Engineer: The target is a DUF2249 domain-containing protein from a Flavobacteriales bacterium: MALAFKRVDIRGLSSKLATEKLVSSLNNRKKDEPLWLIDDKEPLDCYAYLIQENYLFETFIMSSREYRVFVGWSYN

The starting antibody Fv, numbered sequentially along each chain, is: VH: QVQLVQSGAEVKKPGSSVKVSCKASGGSFRNYGISWVRQAPGQGLEWMGGILIILGKINYAQKFQGRVTITADESTSTAYMELSSLRSEDTAVYYCARHLLKILFLPFWGQGTLVTVSS VL: DIVMTQSPDSLAVSLGERATINCKSSQSLLDSFLDLIMLAWYQQKPGQPPKLLIYWASIRASGVPDRFSGSGSGTDFTLTISSLQAEDVAVYYCQQAITTPLTFGQGTKVEIK

Structure prediction before any mutation:
């Protein structure tokens, strides 16, 4: 079964815009669609939001310029 | 961090059933998938099936369809695998392994449960 | 089902020398949506569960020494141990993660010679 994710690319965005795009994407994702966040740096402001809202997330560092963050569902 | 602790070894007669438990600790149980993989003595690894817990979605390898039942209990953070109509070739170590939902790499494994099927 | 074929079945390598294990899949393991190669490598020592070494074909799992590296694309993959150590004696498995049923290679036993 091919993986079905909502892919959210925030490369080149300011921290503010990256966080806004993440939040919008989380609000619009399908019920069975985990989110895959892609950035060229570690998205620390996105982490702050995810922690605040109790989301499971896990970061995979592909290279110094490629970070991929799996975002599951909130514990709430 | 994440630990998967399985139930103890079992000795079974042909034709009977076995139910192996896998208790997960550390983190959000519902956000994960649990897969079951077995290994006969001296043999390789064979995926039996798995469950995506929050989605309630269960997949079985066709070889085991009809003989295997995979369930999970969120209140105890425990997954179960039951294999019925046991034969001697079902003698193996049975592992549970945890993965992120639809990401099917297996970074965390239980210690394994030896099931021996003999007359 | 995706068939995973490893070569060789067993490999004897002198301490400190390079060990190379090949894995071939019956179908491409590229997930074009994610642009990720859904291939993992595991190490298994006697009496232990498998241990994840490499995922996405080339990314080392946490705590895995630098001497382990993975490469390849499409259907052809390689695990390399650049300088074999005594503790690397084990059976190595490749695994595809692109679709269910998950399937493993038959294993490659690595020994010191």
């Amino acid at each position: 079964m091919a993986l079905a994710f909502k892919r959210v690319d925030i490369r080149g965005l300011s921290s503010k815009l990256a966080t806004e795009k993440l939040v919008s994407s989380l609000n619009n994702r399908k019920k069975d669609e985990p989110l895959w966040l892609i950035d060229d740096k570690e998205p620390l402001d996105c982490y702050a939001y995810l922690i605040q809202e109790n989301y499971l997330f896990e970061t995979f560092i592909m290279s110094s310029r490629e970070y991929r963050v799996f975002v599951g569902w909130s514990y709430n | 961090q994440v630990q998967l602790v399985q139930s103890g070894a079992e000795v079974k007669k042909p034709g009977s059933s076995v139910k192996v438990s896998c208790k997960a600790s550390g983190g959000s149980f519902r956000n994960y998938g649990i897969s079951w993989v077995r290994q006969a003595p001296g043999q390789g690894l064979e995926w039996m099936g798995g469950i995506l817990i929050i989605l309630g979605k269960i997949n079985y390898a066709q070889k085991f369809q009809g003989r295997v039942t995979i369930t999970a209990d969120e209140s105890t953070s425990t997954a179960y695998m039951e294999l019925s109509s046991l034969r001697s070739e079902d003698t193996a170590v049975y592992y549970c392994a945890r993965h992120l939902l639809k990401i099917l790499f297996l970074p965390f494994w239980g210690q394994g449960t030896l099931v021996t099927v003999s007359s | 089902d995706i068939v995973m074929t490893q070569s060789p079945d067993s490999l004897a390598v002198s301490l400190g020398e390079r060990a190379t294990i090949n894995c071939k899949s019956s179908q491409s393991l590229l997930d074009s949506f994610l642009d990720l190669i859904m291939l993992a490598w595991y190490q298994q020592k006697p009496g232990q569960p498998p241990k994840l070494l490499i995922y996405w074909a080339s990314i080392r799992a946490s705590g895995v020494p630098d001497r382990f590296s993975g490469s390849g694309s499409g259907t052809d993959f390689t695990l390399t141990i650049s300088s074999l150590q005594a503790e690397d004696v084990a059976v190595y498995y490749c695994q595809q993660a692109i679709t269910t049923p998950l399937t493993f290679g038959q294993g490659t036993k690595v020994e010191i010679k």

All structures and outcomes here are computed predictions, untested by experiment.

What does heavy-chain p.Leu100Val in CDR-H3 do?

Analyst: It scores below the starting design, which remains the current lead. Leucine rests against target Glu58, Phe60 and Phe70, whereas the valine variant cannot be placed reliably. The shorter side chain may fail to reach those aromatic rings.

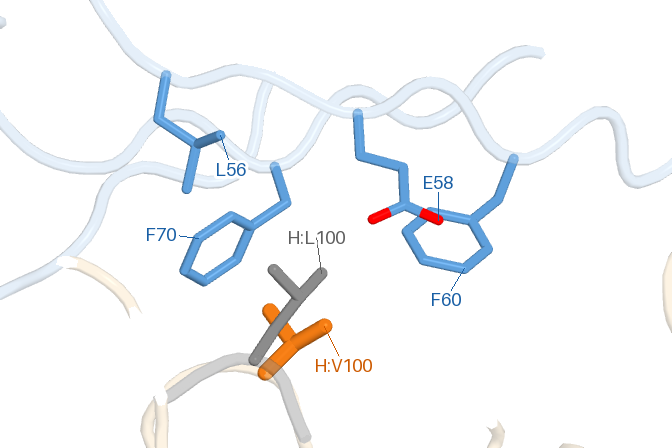
Heavy-chain p.Leu100Val, overlaid on the earlier pose, with the old side chain gray, the new one orange, and target Leu56, Glu58, Phe60 and Phe70 blue. Throughout, dashed lines are the polar contacts of just the one model drawn; the discussion ignores those that don't recur across predictions.

Engineer: And light-chain p.Trp56Val, in CDR-L2?

Analyst: Predicted affinity falls. Tryptophan spans target Trp36, Phe60 and Met62, a broad hydrophobic patch that valine is probably too small to cover. The variant has no dependable pose to confirm this.

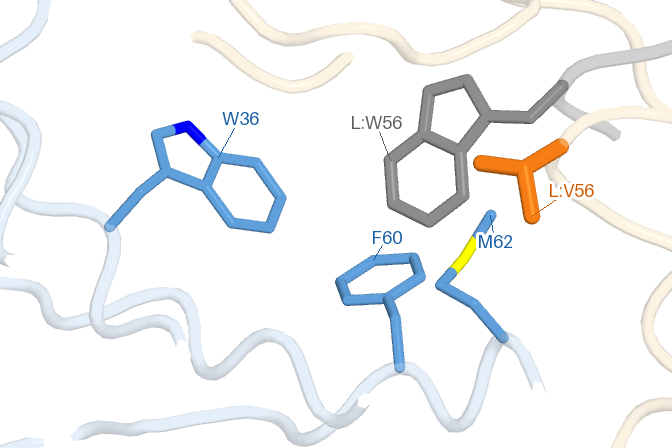
Light-chain p.Trp56Val beside target Trp36, Phe60 and Met62.

Engineer: How does heavy-chain p.Lys102Gly in CDR-H3 fare?

Analyst: It is predicted to be beneficial and becomes the current lead. Lysine touched target Phe5 and hydrogen-bonded to the target's Asp32 backbone; glycine only grazes target Leu3 and Phe5. Heavy-chain Ile103 loses target Phe5, but heavy-chain Asn31 and Leu52 gain packing against target Trp73 and Leu3, respectively. Removing the long charged side chain may let neighbouring loops settle closer.

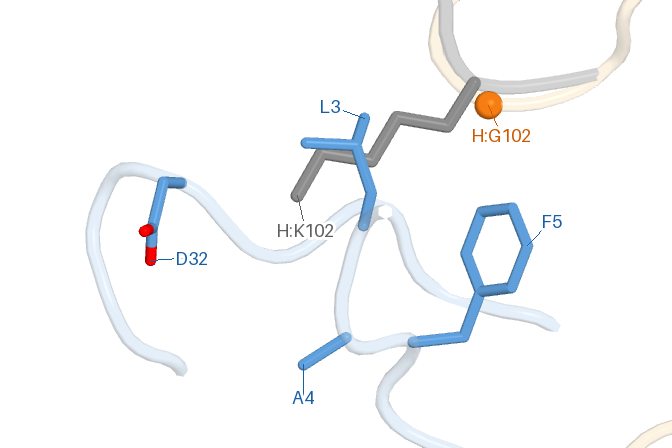
Heavy-chain p.Lys102Gly with target Leu3, Ala4, Phe5 and Asp32.

Engineer: What about heavy-chain p.Asn31Phe, in CDR-H1?

Analyst: That variant scores far below the current lead. Asparagine lies against target Leu56 and Trp73 and hydrogen-bonds to the latter's backbone. A phenyl ring cannot make that bond and may crowd the site, though its placement is uncertain.

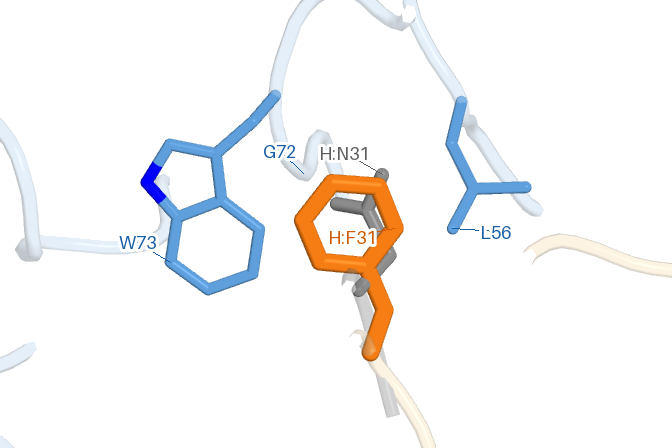
Heavy-chain p.Asn31Phe near target Leu56, Gly72 and Trp73.

Engineer: What happens with light-chain p.Trp56Ile?

Analyst: It is expected to be a much weaker binder. No trustworthy arrangement emerges to replace tryptophan's contacts with target Trp36, Phe60 and Met62. Together with valine, this suggests that the patch needs a large, flat ring as well as hydrophobicity.

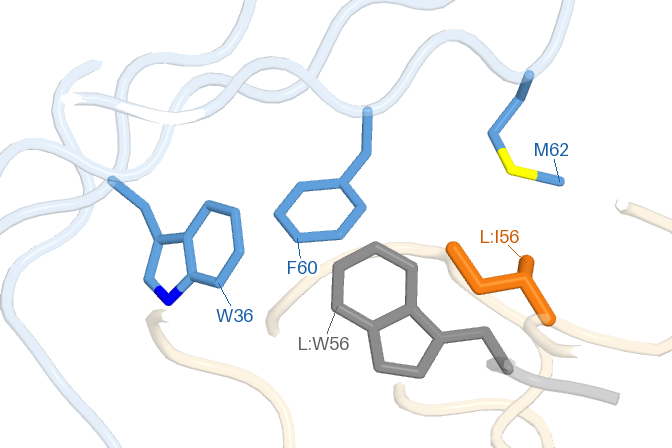
Light-chain p.Trp56Ile beside target Trp36, Phe60 and Met62.

Engineer: And light-chain p.Leu34Phe, in CDR-L1?

Analyst: Predicted affinity falls sharply. Leucine nestles against target Phe5 and Trp36 while its backbone hydrogen-bonds to target Arg68. The new contacts are unresolved, but the larger, more rigid phenylalanine may not fit that space.

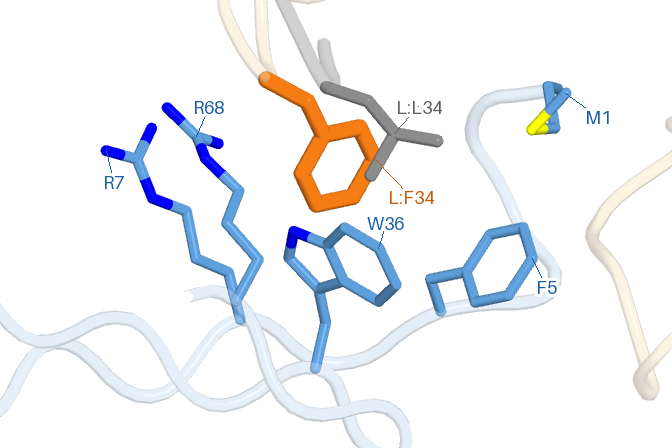
Light-chain p.Leu34Phe with target Phe5, Arg7, Trp36 and Arg68.

Engineer: What about the adjacent replacement, light-chain p.Phe33Asp?

Analyst: It scores above the current lead and is carried forward. Phenylalanine leaned on target Phe5, while aspartate just brushes target Arg7. A negative charge may suit that arginine's surroundings, although no salt bridge appears.

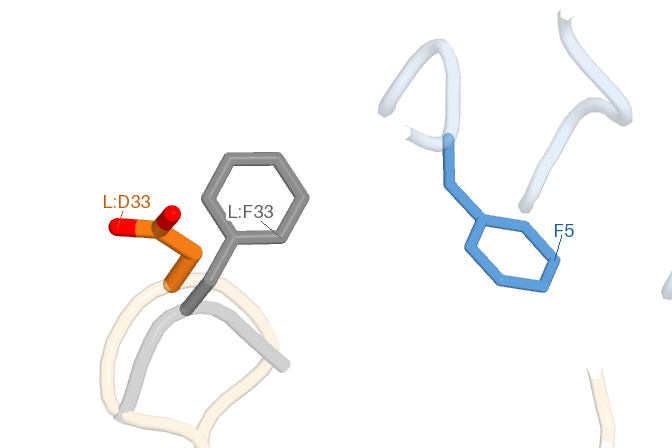
Light-chain p.Phe33Asp near target Phe5.

Engineer: How does heavy-chain p.Asn31Leu compare?

Analyst: It is predicted to be strongly deleterious. Leucine keeps target Leu56 but loses both the packing and the backbone hydrogen bond with target Trp73, even as heavy-chain Leu55 picks up that tryptophan. Both hydrophobic replacements here point to a need for asparagine's compact polar amide.

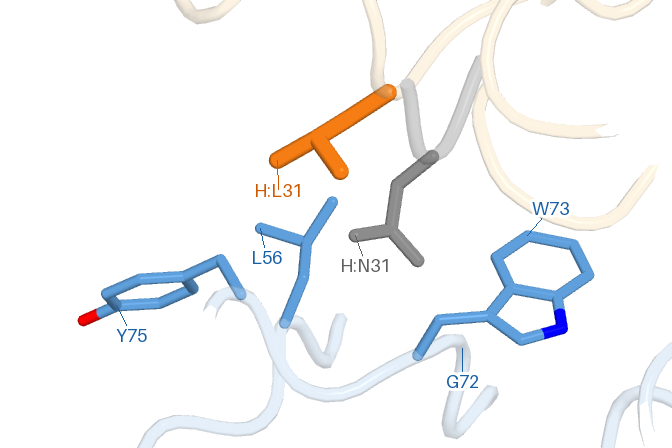
Heavy-chain p.Asn31Leu with target Leu56, Gly72, Trp73 and Tyr75.

Engineer: What does heavy-chain p.Leu100His give?

Analyst: Predicted affinity falls. Histidine hydrogen-bonds to target Glu58 but gives up leucine's packing there and on target Phe60 and Phe70. Heavy-chain Ile103 also leaves target Phe70, and heavy-chain Asn31 and Asn59 lose their bonds to the backbones of target Trp73 and Met1. The new polar contact seems a poor trade.

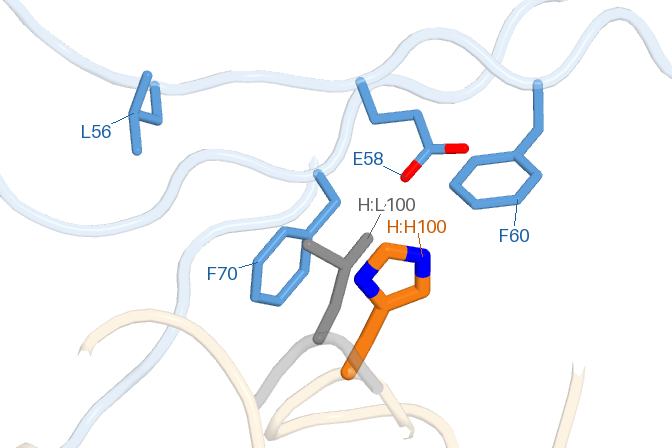
Heavy-chain p.Leu100His among target Leu56, Glu58, Phe60 and Phe70.

Engineer: And heavy-chain p.Ser28Ala, in CDR-H1?

Analyst: It is predicted to be neutral, so serine stays. Alanine still touches target Tyr75, although the hydrogen bond from the binder's backbone to that residue disappears. That bond apparently contributes little.

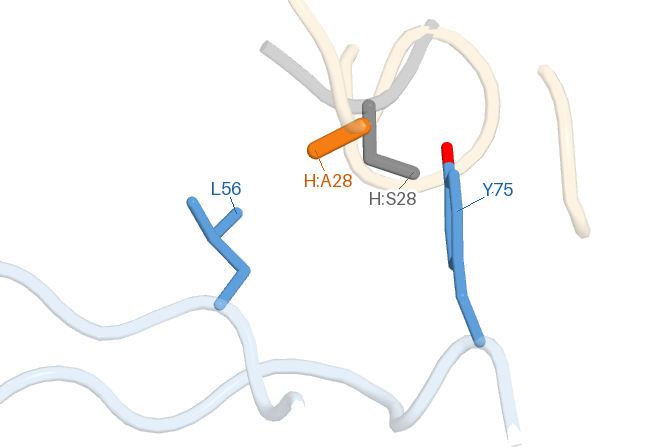
Heavy-chain p.Ser28Ala near target Leu56 and Tyr75.

Engineer: What is the effect of heavy-chain p.Leu101Glu in CDR-H3?

Analyst: A much weaker binder is expected. Like leucine, glutamate contacts target Trp73, but placing a charge against this hydrophobic surface probably carries a desolvation cost. Heavy-chain Leu55 loses target Leu3, and heavy-chain Asn59 and Leu104 lose contacts with target Met1. New contacts from light-chain Asp33 to target Phe5 and light-chain Thr100 to target Met1 evidently do not compensate.

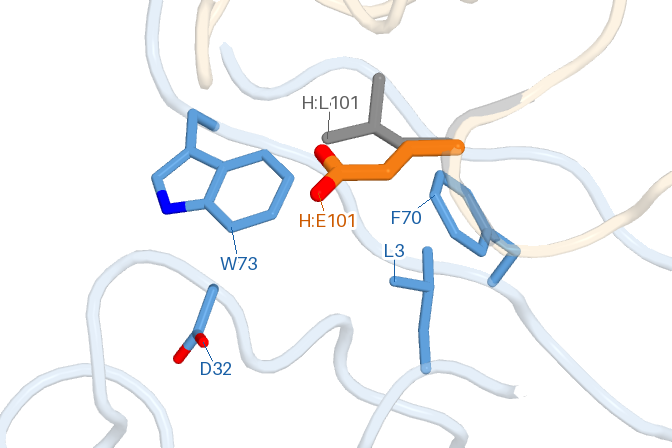
Heavy-chain p.Leu101Glu with target Leu3, Asp32, Phe70 and Trp73.

Engineer: How about heavy-chain p.Leu100Ile?

Analyst: It scores below the current lead. Isoleucine retains target Glu58, Phe60 and Phe70, while heavy-chain Leu55 gains target Lys31 and heavy-chain Lys57 forms a salt bridge with target Asp32. However, heavy-chain Ile103 loses target Phe70, and heavy-chain Asn59 its bond to target Met1. With valine and histidine also disfavoured, leucine's particular shape seems to matter.

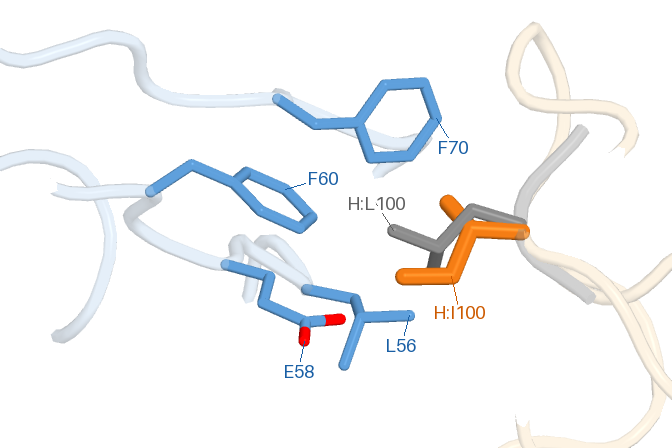
Heavy-chain p.Leu100Ile among target Leu56, Glu58, Phe60 and Phe70.

Engineer: And heavy-chain p.Leu101Ile?

Analyst: Predicted affinity rises, making this the current lead. Isoleucine keeps the contact with target Trp73, and light-chain Asp33 now touches target Phe5. Unlike glutamate, it preserves the site's hydrophobic character, and its branching may fit better, though the contacts say little about why.

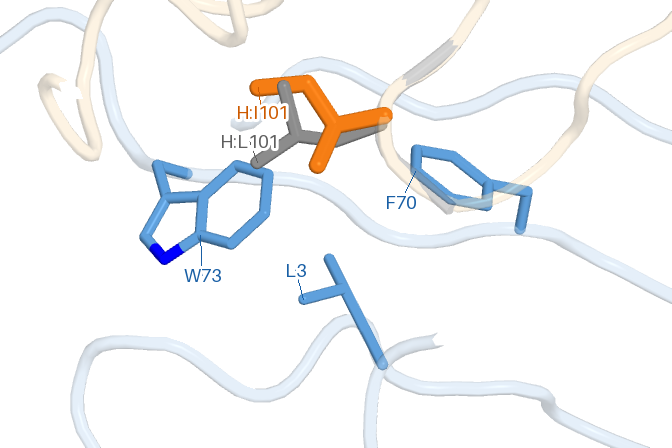
Heavy-chain p.Leu101Ile with target Leu3, Phe70 and Trp73.

Engineer: What does heavy-chain p.Gly50Pro do in CDR-H2?

Analyst: That replacement is predicted to be highly deleterious. Glycine skims target Met1, while proline makes no consistent target contact, and heavy-chain Asn31 gains target Gly72. These small shifts do not explain the drop; proline's ring may strain the local backbone.

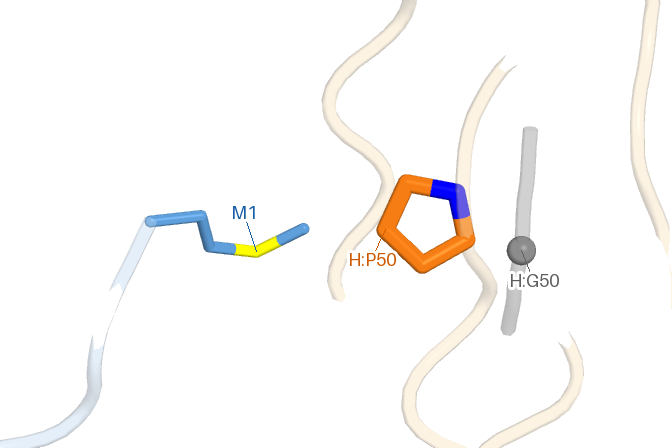
Heavy-chain p.Gly50Pro near target Met1.

Engineer: How does heavy-chain p.Ser28Asn fare?

Analyst: It scores about level with the current lead and is not kept. Asparagine preserves serine's packing against target Tyr75 and adds a backbone hydrogen bond to it, again suggesting that this bond matters little.

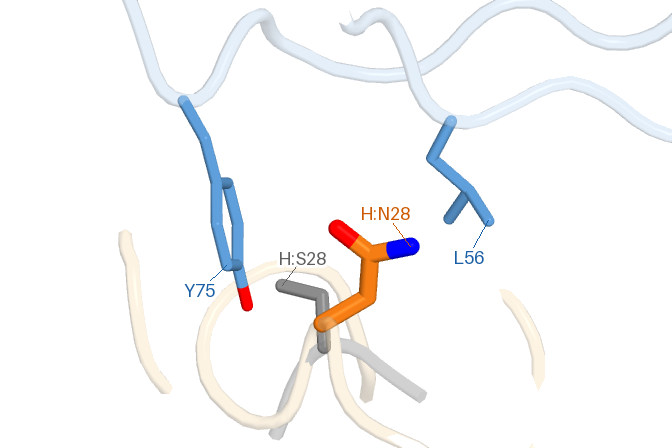
Heavy-chain p.Ser28Asn near target Leu56 and Tyr75.

Engineer: What about light-chain p.Ala61Lys, in CDR-L2?

Analyst: This variant is expected to be a stronger binder and becomes the current lead. Neither residue touches the target consistently. Elsewhere, heavy-chain Trp47 gains target Met1 and light-chain Leu36 gains target Trp36, while light-chain Asp33 loses target Phe5. The effect is presumably indirect, and its cause is unclear.

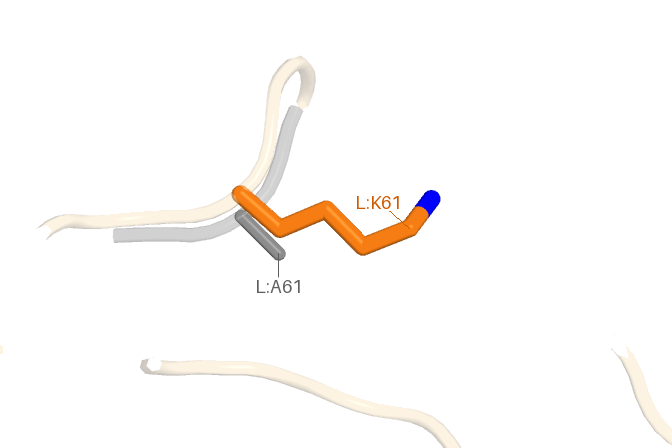
Light-chain p.Ala61Lys, with no target residue near enough to draw.

Engineer: And heavy-chain p.Leu52Arg, in CDR-H2?

Analyst: Predicted affinity falls steeply. Leucine sits against target Met1 and Leu3, which arginine hardly touches. Light-chain Thr100 gains a bond to the target's Met1 backbone, but heavy-chain Trp47 and Leu104 lose that methionine, and light-chain Leu36 loses target Trp36. A long charged side chain probably disrupts this hydrophobic cluster.

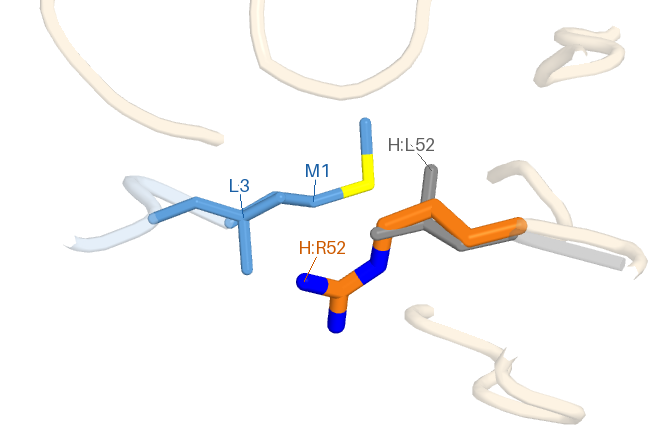
Heavy-chain p.Leu52Arg beside target Met1 and Leu3.

Engineer: What does heavy-chain p.Ser28Asn do on the current lead?

Analyst: Predicted affinity is essentially unchanged, so serine remains. Either residue rests against target Tyr75, this time without a hydrogen bond, consistent with a tolerant position.

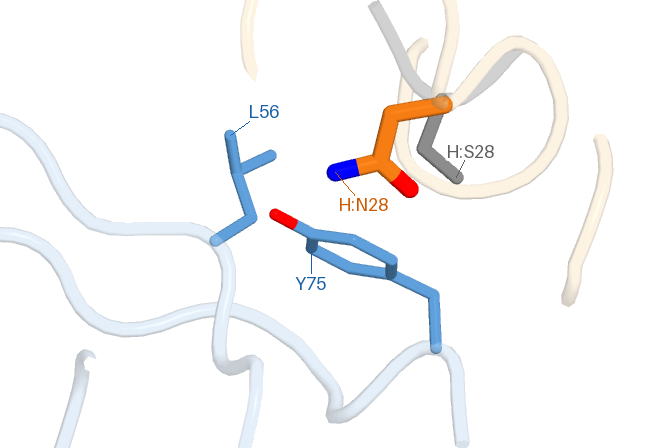
Heavy-chain p.Ser28Asn with target Leu56 and Tyr75.

Engineer: Which design is best overall?

Analyst: The one carrying heavy-chain p.Leu101Ile and p.Lys102Gly with light-chain p.Phe33Asp and p.Ala61Lys. It scores far above the start, and its interface is modelled with confidence. Its sequence is: VH: QVQLVQSGAEVKKPGSSVKVSCKASGGSFRNYGISWVRQAPGQGLEWMGGILIILGKINYAQKFQGRVTITADESTSTAYMELSSLRSEDTAVYYCARHLIGILFLPFWGQGTLVTVSS VL: DIVMTQSPDSLAVSLGERATINCKSSQSLLDSDLDLIMLAWYQQKPGQPPKLLIYWASIRKSGVPDRFSGSGSGTDFTLTISSLQAEDVAVYYCQQAITTPLTFGQGTKVEIK

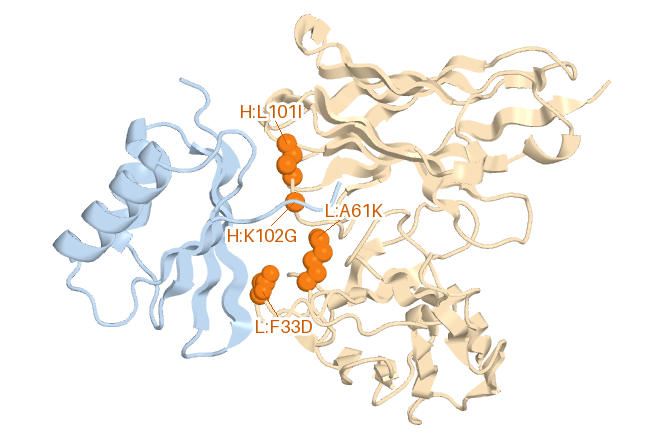
The whole final complex, with the target pale blue, the binder pale orange and side chains that differ from the start as orange spheres.

Engineer: So what does this target want from a binder?

Analyst: The predictions favour closely fitted hydrophobic side chains over target Trp36, Phe60, Met62 and Phe70. That means leucine at heavy-chain 100 and light-chain 34 and tryptophan at light-chain 56, supported by heavy-chain Ile103. Target Trp73 is best served by isoleucine at heavy-chain 101 and a hydrogen-bonding asparagine at heavy-chain 31, while target Met1 and Leu3 suit leucine at heavy-chain 52.

Around that core, they favour glycine at heavy-chain 102, aspartate at light-chain 33 and lysine at light-chain 61, while heavy-chain 28 accepts serine, alanine or asparagine. They argue against glutamate or arginine in the hydrophobic sites at heavy-chain 101 and 52, respectively, nonpolar residues at heavy-chain 31 and proline at heavy-chain 50. Even conservative replacements need judging site by site, since leucine to isoleucine raises predicted affinity at heavy-chain 101 and lowers it at heavy-chain 100.